The target is a HEPN AbiU2-like domain-containing protein from Gammaproteobacteria.

Target sequence: MNHSVLGFTEEGLTRSLSYSGFVLLAFELVKSLIVEPIKLFYRDTTFHSGPFKSYEHDVRSRHKNEFEACLLYLRDFMNAIDSDDMASIQALRKHRNELAHNLPKHLHSLDIASHRELLERVDRALFKLSNYRTYMEIGNDPEFRGLGIDWGTVYGTEYMIFKEVIEKVRVIQEQEP

Starting minibinder: MARRNYRLRVDRTEPNGENPEYVLSLVFVDRLDARGRVLGTDSHVIAVRNDPAALAKLARMIGR

Folding the sequences together gives this model.
């Protein structure tokens, strides 16, 4: 026995839940390119000279919150992202937090289309992070010499997943009146 | 001296339907401990020029 006491259309509810899930996933993919790669770099590398000292000194000192410290490190120390990229990532975090904590409030009124530019900016920022990480991991390995690799287009699995996800979100956004 | 203990694996190559001048190759990086055990694996997509010498090298890397 089916009850729709709230007056939701099945299509409208499905669209709102799908969008919210995609935003939650998108933010987790962003996080996976920011915090863990830096921690592994410091764990797995022995530094003799140059600018790197320790995760605590180079990264954690920049902010009390680990995610924020990693963003500042990537912007200011490694120059992997710029201030616009950082602002886009922070705007996604805020949007994800609003959806995660207030979803019932948004089920009838979520303005999915209004976030198109945000997700386009996040797409660019996430690609830059993924491209940077992939190049740092494999770009100097001699096994890849002579392959004619376009190093400006390489990326990791996290961005591959994001590309698949964001295309479905764009379809949902185009369905908005 | 910067040292990283890892192993590269080339898994497969797929046509790039959007840009046929390239093929897409899936590459794995296995991070290893001192005993050679896999601590974790990351994967990457690279675009390799679609030419016979590059494709032959990729085939050898896959078949190793």
């Amino acid at each position: 026995m089916n009850h729709s006491v709230l007056g939701f259309t099945e299509e409208g509810l499905t669209r709102s839940l799908s969008y919210s899930g995609f935003v939650l996933l998108a933010f987790e993919l962003v996080k996976s390119l920011i915090v863990e790669p830096i921690k592994l770099f410091y764990r797995d590398t022995t530094f003799h000279s140059g600018p790197f000292k320790s995760y605590e000194h180079d990264v954690r000192s920049r902010h009390k919150n680990e995610f924020e410290a990693c963003l500042l490190y990537l912007r200011d120390f490694m120059n992997a992202i710029d201030s616009d990229d950082m602002a886009s990532i922070q705007a996604l975090r805020k949007h994800r937090n609003e959806l995660a904590h207030n979803l019932p409030k948004h089920l009838h009124s979520l303005d999915i289309a209004s976030h198109r530019e945000l997700l386009e900016r996040v797409d660019r920022a996430l690609f830059k992070l993924s491209n940077y990480r992939t190049y740092m991991e494999i770009g100097n390995d001699p096994e890849f010499r002579g392959l004619g690799i376009d190093w400006g287009t390489v990326y990791g699995t996290e961005y591959m997943i994001f590309k698949e996800v964001i295309e479905k979100v764009r379809v949902i956004q185009e369905q908005e009146p | 001296m910067a040292r990283r203990n890892y192993r590269l694996r080339v898994d497969r190559t797929e046509p790039n339907g959007e840009n046929p001048e390239y093929v897409l190759s899936l590459v794995f990086v296995d991070r290893l401990d001192a005993r050679g055990r896999v601590l974790g694996t990351d994967s990457h997509v690279i675009a390799v020029r679609n030419d016979p010498a590059a494709l032959a090298k990729l085939a050898r890397m896959i078949g190793r």

All structures and effects on binding described here are computed predictions, not laboratory measurements.

Problem 1. Rate V29I/R31G/I46V: is it predicted to help, hurt or be neutral?

Solution. It hurts badly, and the starting design remains the current lead. In the binder's second strand, Val29 grazes target Glu137 and Ile138, and Arg31 lies near the like-charged target Arg43 and Arg133. In its third strand, Ile46 rests against target Phe144, Ile149 and Val154. The variant cannot be placed reliably on the target. Shortening Ile46 may underfill that hydrophobic patch, but no substitution is tested alone.

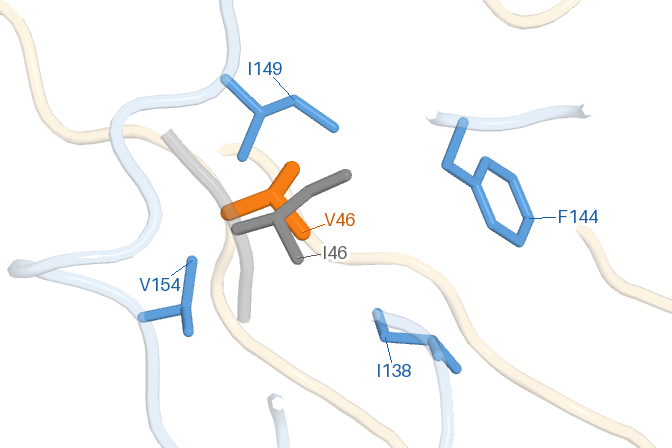
I46V is shown with the old side chain gray, the new one orange, and target Ile138, Phe144, Ile149 and Val154 blue. Each close-up shows one of several predicted models, with close polar atoms joined by dashes; some don't hold up in repeat predictions, and the text doesn't count them.

Problem 2. How does A47V fare in the prediction against the current lead?

Solution. It fares worse and is dropped. Binder Ala47, in the third strand, shares a backbone hydrogen bond with target Asp150. Valine touches target Thr153 instead, and binder Tyr22 and Arg49 lose their packing against target Asp150 and Gly148, respectively. The new contact apparently fails to repay these losses.

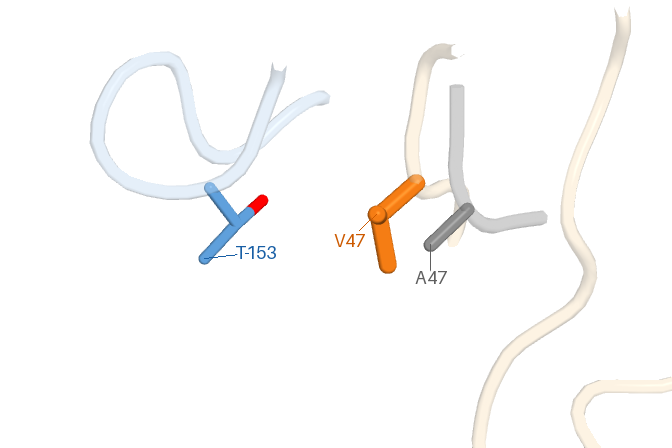
A47V is shown beside target Thr153.

Problem 3. Is I46N predicted to improve on the current lead?

Solution. No, it is a large step backward and is discarded. Binder Ile46 nestles among target Phe144, Ile149 and Val154, whereas asparagine yields no dependable complex. A polar amide probably pays for shedding water here without finding hydrogen-bond partners.

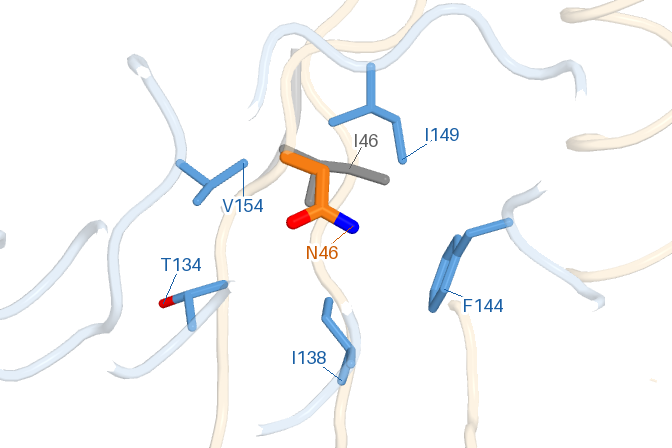
I46N is shown among target Thr134, Ile138, Phe144, Ile149 and Val154.

Problem 4. Rank Y6R/V48I against the current lead: which is predicted to bind more strongly?

Solution. The variant appears stronger and becomes the current lead. In the binder's first strand, Tyr6 hydrogen-bonds to target Asp141, while Arg6 reaches target Glu137, forming a salt bridge and bonding to its backbone. Binder residue 48, in the third strand, touches target Leu147 either way. Binder Arg3 also settles against target Phe41 and Thr45, though binder His44 loses its bond to target Glu137. Charge pairing plausibly contributes, but this round does not separate the substitutions.

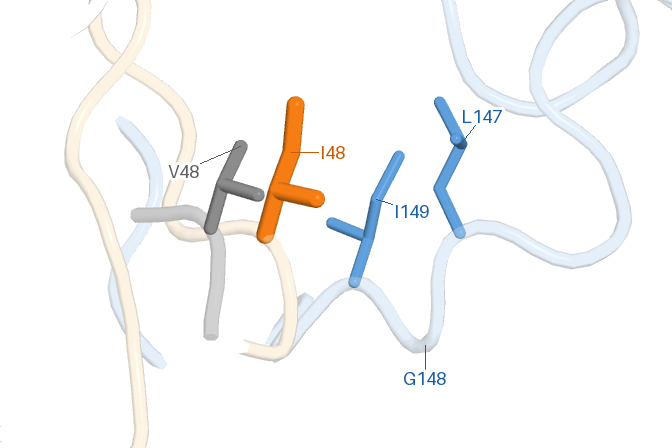
V48I is shown with target Leu147, Gly148 and Ile149.

Problem 5. Which direction does predicted binding move with R6Y/A54K?

Solution. Sharply downward, so neither is kept. Binder Tyr6 finds no lasting contact to replace arginine's hold on target Glu137, and binder Arg3 leaves target Phe41 and Thr45. In the binder's helix, Lys54 meets target Leu147 as alanine does. The lost contacts suggest that removing Arg6 is costly, without proving it.

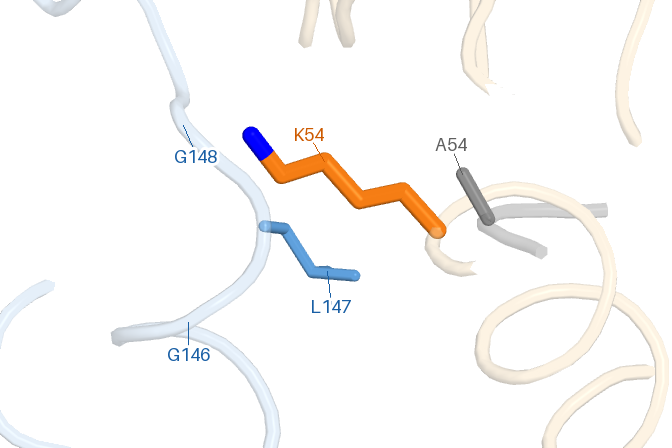
A54K is shown with target Gly146, Leu147 and Gly148.

Problem 6. Rate the predicted effect of S43A/A47Y: helpful, harmful or neutral?

Solution. Neutral, and the current lead stands. Both third-strand positions keep their backbone hydrogen bonds, 43 with target Thr157 and 47 with target Asp150. Binder Tyr47 adds packing against target Thr153 and Tyr155, but the pair shows no net benefit.

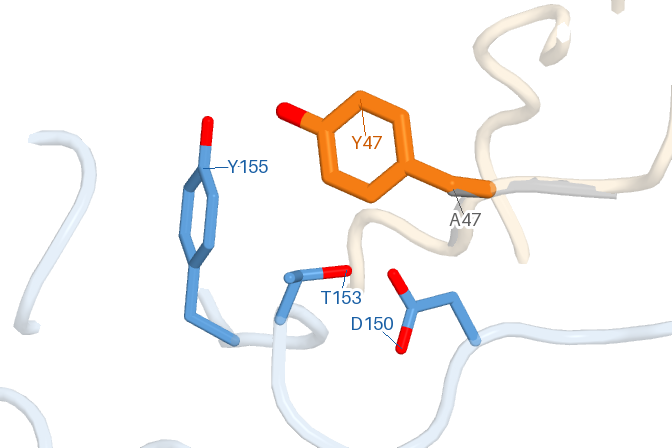
A47Y is shown with target Asp150, Thr153 and Tyr155.

Problem 7. How is A47P/I48V/A54K expected to fare against the current lead?

Solution. It fares better, and all three substitutions carry forward. Proline has no backbone NH to donate, and binder Pro47 trades the bond with target Asp150 for packing against target Thr153 and Val154. Binder Val48 and Lys54 stay on target Leu147, while binder Arg49 loses its backbone bond to that residue. Binder Val29 and Ile46 now press on target Ile138, with Ile46 also reaching target Trp151. Better hydrophobic seating may outweigh the lost bonds, though no single substitution can claim the gain.

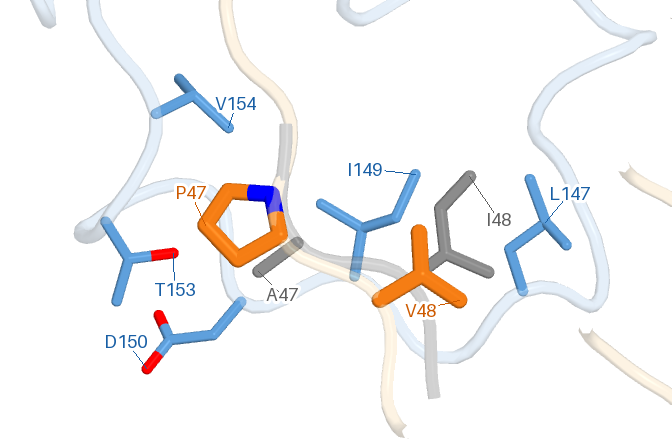
A47P/I48V is shown with target Leu147, Ile149, Asp150, Thr153 and Val154.

Problem 8. Is R6Y/S25V/R35A a predicted improvement on the current lead?

Solution. No, it is roughly equal and is not adopted. Binder Arg6 bonds to the backbone of target Glu137, which tyrosine only brushes. Binder Arg3 also lets go of target Thr45, and binder Arg31 of target Leu40. Binder positions 25, in the second strand, and 35, in a loop, have no persistent target contact before or after. An even result could conceal offsetting effects.

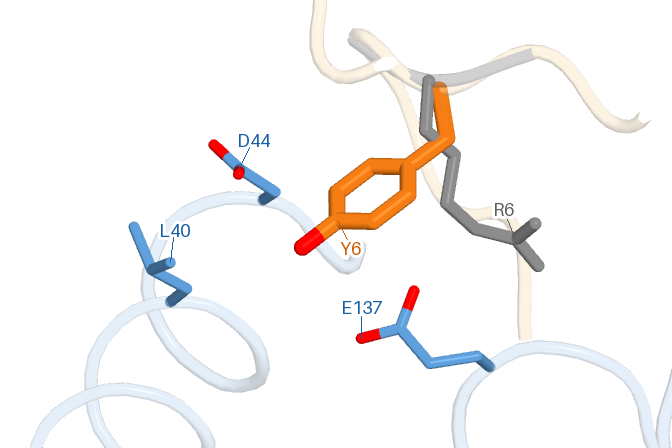
R6Y is shown with target Leu40, Asp44 and Glu137.

Problem 9. Which is modelled to bind more strongly, N16L or the current lead?

Solution. The current lead, which stays. Neither asparagine nor leucine at this binder loop position engages the target steadily. Binder Ile46 loses touch with target Trp151, but the contacts do not explain how the substitution would cause that.

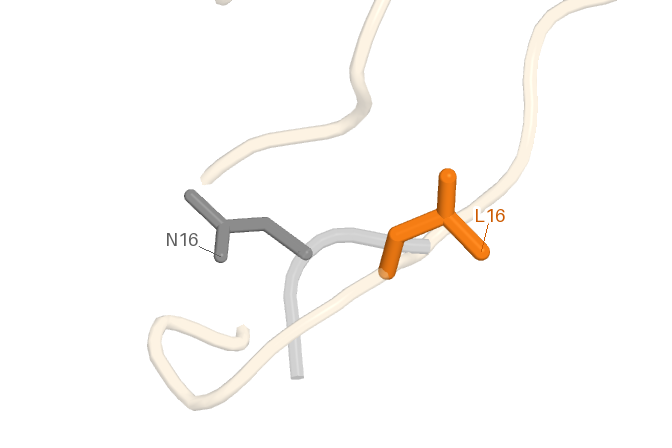
N16L is shown with no target residue near enough to draw.

Problem 10. Which way does computed binding move with E18T/M61Y?

Solution. Steeply downward, and both are dropped. Binder Glu18, in a loop, only skims target Lys163, and threonine has no lasting contact. Binder Met61, in the helix, lies against target Glu143 and Phe144, of which tyrosine keeps only Glu143. Binder Ile46 also loses target Phe144 and Trp151. A rigid ring may fit less well than flexible methionine, although E18T could share the blame.

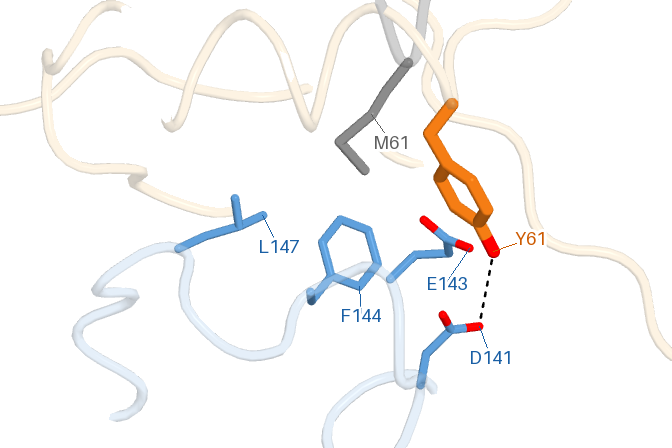
M61Y is shown with target Asp141, Glu143, Phe144 and Leu147.

Problem 11. Rate L24R: in the prediction, does it help, hurt or make no difference?

Solution. It hurts and is set aside. Binder Leu24, in the second strand, has no stable target contact, and arginine just grazes target Tyr155. Meanwhile binder Ile46 parts from target Phe144 and Trp151, and binder Arg3 from target Phe41. The new charge may disturb how the binder's sheet sits.

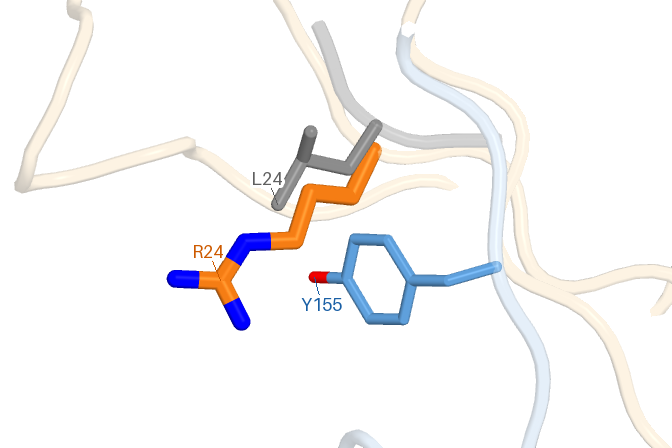
L24R is shown beside target Tyr155.

Problem 12. How does S43E/V48W fare in modelling, compared with the current lead?

Solution. It fares worse and is not kept. Binder Glu43 preserves serine's backbone bonding to target Thr157. Binder Trp48 extends beyond target Leu147 to Ile149, but binder Lys54 loses target Leu147 and binder Ile46 loses target Trp151. The bulky indole may crowd its neighbours, though a cost from the glutamate cannot be excluded.

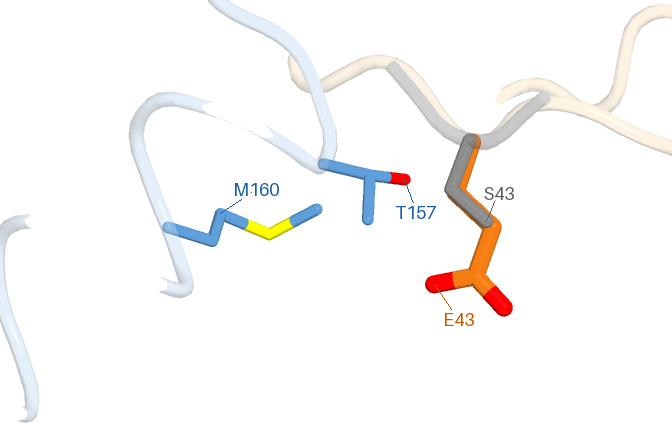
S43E is shown with target Thr157 and Met160.

Problem 13. Is R6F expected to improve on the current lead?

Solution. No, it is a step backward, so binder Arg6 stays. Phenylalanine leans on target Asp44, and its ring cannot replace arginine's hydrogen bond to the backbone of target Glu137. Binder Arg3 loses its packing with target Phe41 and its bond to target Thr45, and binder Arg4 its bond to the backbone of target Arg43. This lone substitution suggests that Arg6 helps position the binder's N-terminal loop.

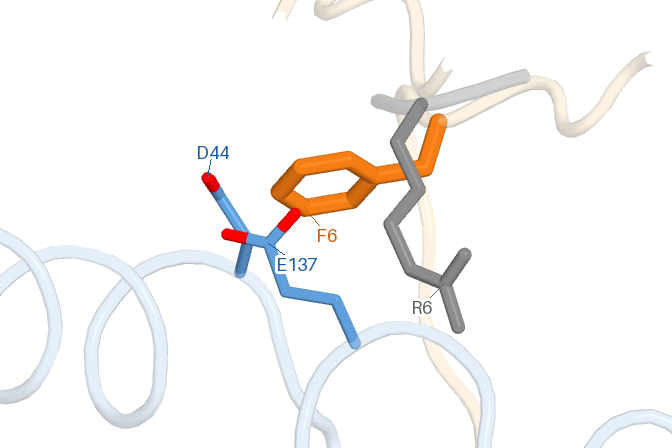
R6F is shown with target Asp44 and Glu137.

Problem 14. Rank R6F/K57N against the current lead: which has the stronger predicted binding?

Solution. The current lead, by a wide margin, and it stays. Binder Phe6 again forfeits the bond to target Glu137, and binder Arg3 loosens. In the helix, binder Lys57 lies along target Leu147 and bonds to the backbone of target Glu143 and Arg145, whereas the shorter asparagine scarcely reaches Leu147 and makes neither bond. The fall exceeds that of R6F alone, suggesting that lysine's reach matters.

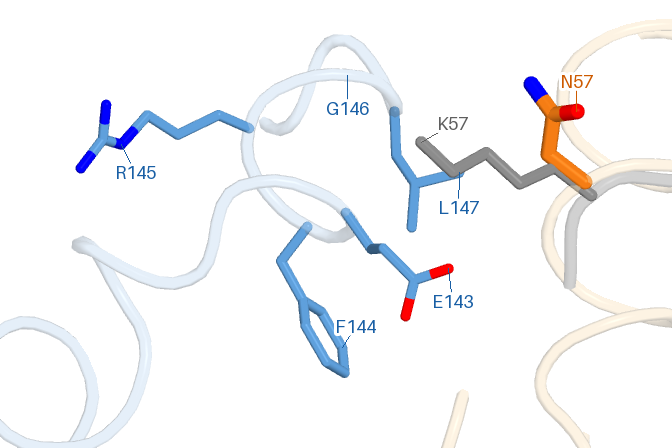
K57N is shown with target Glu143, Phe144, Arg145, Gly146 and Leu147.

Problem 15. Which direction does modelled binding move with S25V?

Solution. Upward, making this variant the current lead. Neither side chain holds a contact with the target, so the interface does not explain the gain. Valine favors β-strands and may steady the binder's second strand. Such a benefit might have masked the loss of binder Arg6 in round 8.

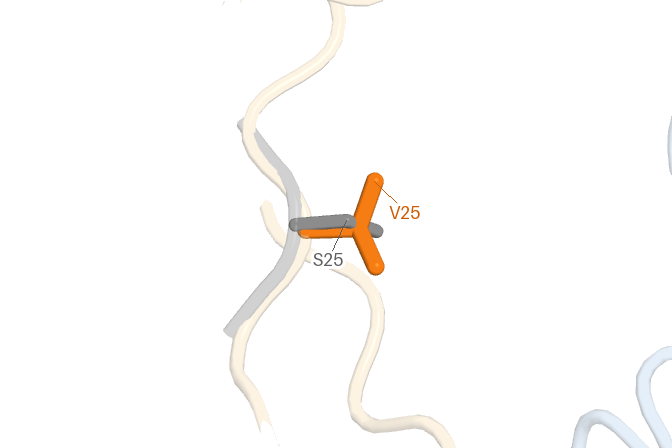
S25V is shown with no target residue within drawing distance.

Problem 16. Rate R4A/V10E/L58Y: is its predicted effect helpful, harmful or neutral?

Solution. Very harmful, and none is kept. In the binder's N-terminal loop, Ala4 retains backbone pairing with target Asp44 but loses arginine's packing there and its bond to the backbone of target Arg43. In the first strand, binder Val10 touches target Phe144, while Glu10 does not. In the helix, binder Tyr58 keeps leucine's contact with target Leu147 and adds Phe144. Placing a charge beside a hydrophobic patch is a plausible cost, but any of the three could contribute.

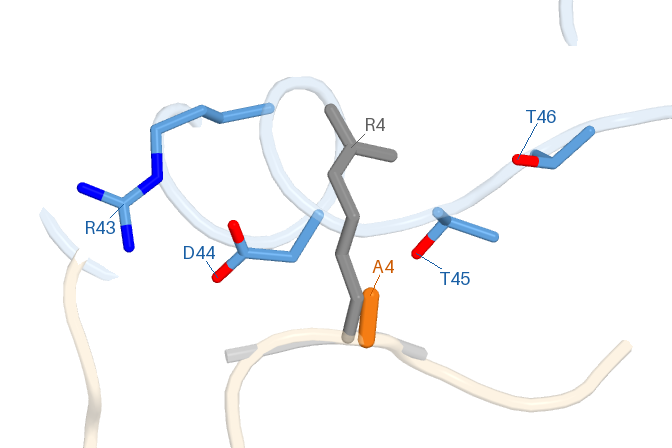
R4A is shown with target Arg43, Asp44, Thr45 and Thr46.

Problem 17. How is M1A/A2Y/S43N predicted to fare against the current lead?

Solution. About equally, so the current lead remains. Binder Met1 covers target Phe41, Thr45, Phe47 and Phe52. In the variant, binder Tyr2 takes over that patch and hydrogen-bonds to target Asn140, while binder Ala1 pairs with the backbone of target His48 and Ser49. Binder Asn43 still pairs with the backbone of target Thr157. The N-terminal loop seems to shift so that one large side chain stands in for another.

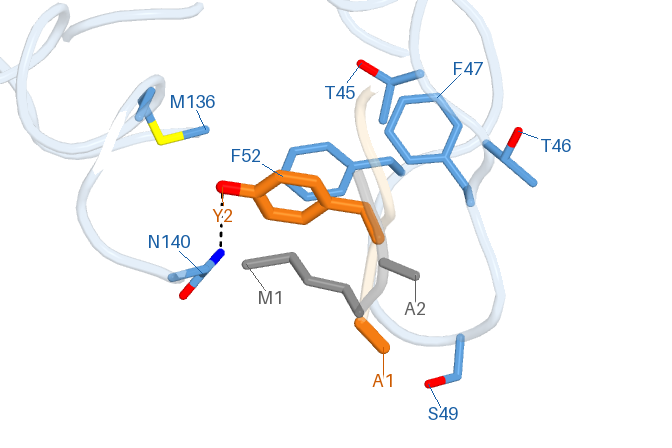
M1A/A2Y is shown with the old binder laid onto the new pose, beside target Thr45, Thr46, Phe47, Ser49, Phe52, Met136 and Asn140.

The best design overall comes from round 15. It carries Y6R/S25V/A47P/A54K, with position 48 back at its original valine, and is predicted to be far better than the start.

Final sequence: MARRNRRLRVDRTEPNGENPEYVLVLVFVDRLDARGRVLGTDSHVIPVRNDPAKLAKLARMIGR

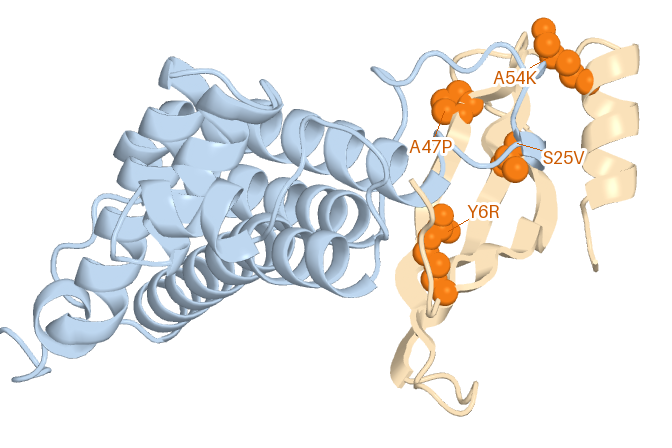
The final complex is shown with the target pale blue, the binder pale orange, and the side chains that differ from the start as orange spheres.

The predictions favor a binder whose third strand pairs with the backbone of target Thr157 and Tyr155 through binder positions 43 and 45. At the centre they favor binder Ile46, a hydrophobic side chain meeting target Ile138, Phe144, Ile149, Trp151 and Val154. Nonpolar binder Leu8, Val10, Val27 and Met61 surround target Phe144, while binder Val48, Leu58 and the long side chains of Lys54 and Lys57 cover target Leu147. Proline serves at binder position 47, at least alongside Val48 and Lys54, and valine is preferred to serine at 25, away from the target.

Around this core, the predictions favor long hydrogen-bond donors that reach the target's backbone, notably binder Arg6 and probably Lys57. Either methionine at binder position 1 or tyrosine at 2 can cover the patch around target Phe41. They disfavor polar asparagine at binder position 46, phenylalanine at 6, valine at 47, leucine at 16 and arginine at 24. Less certainly, since these come only in combination, they also argue against shortening binder residues 4, 46 or 57, placing a charge at 10, or putting bulky aromatic rings at 48, 58 or 61.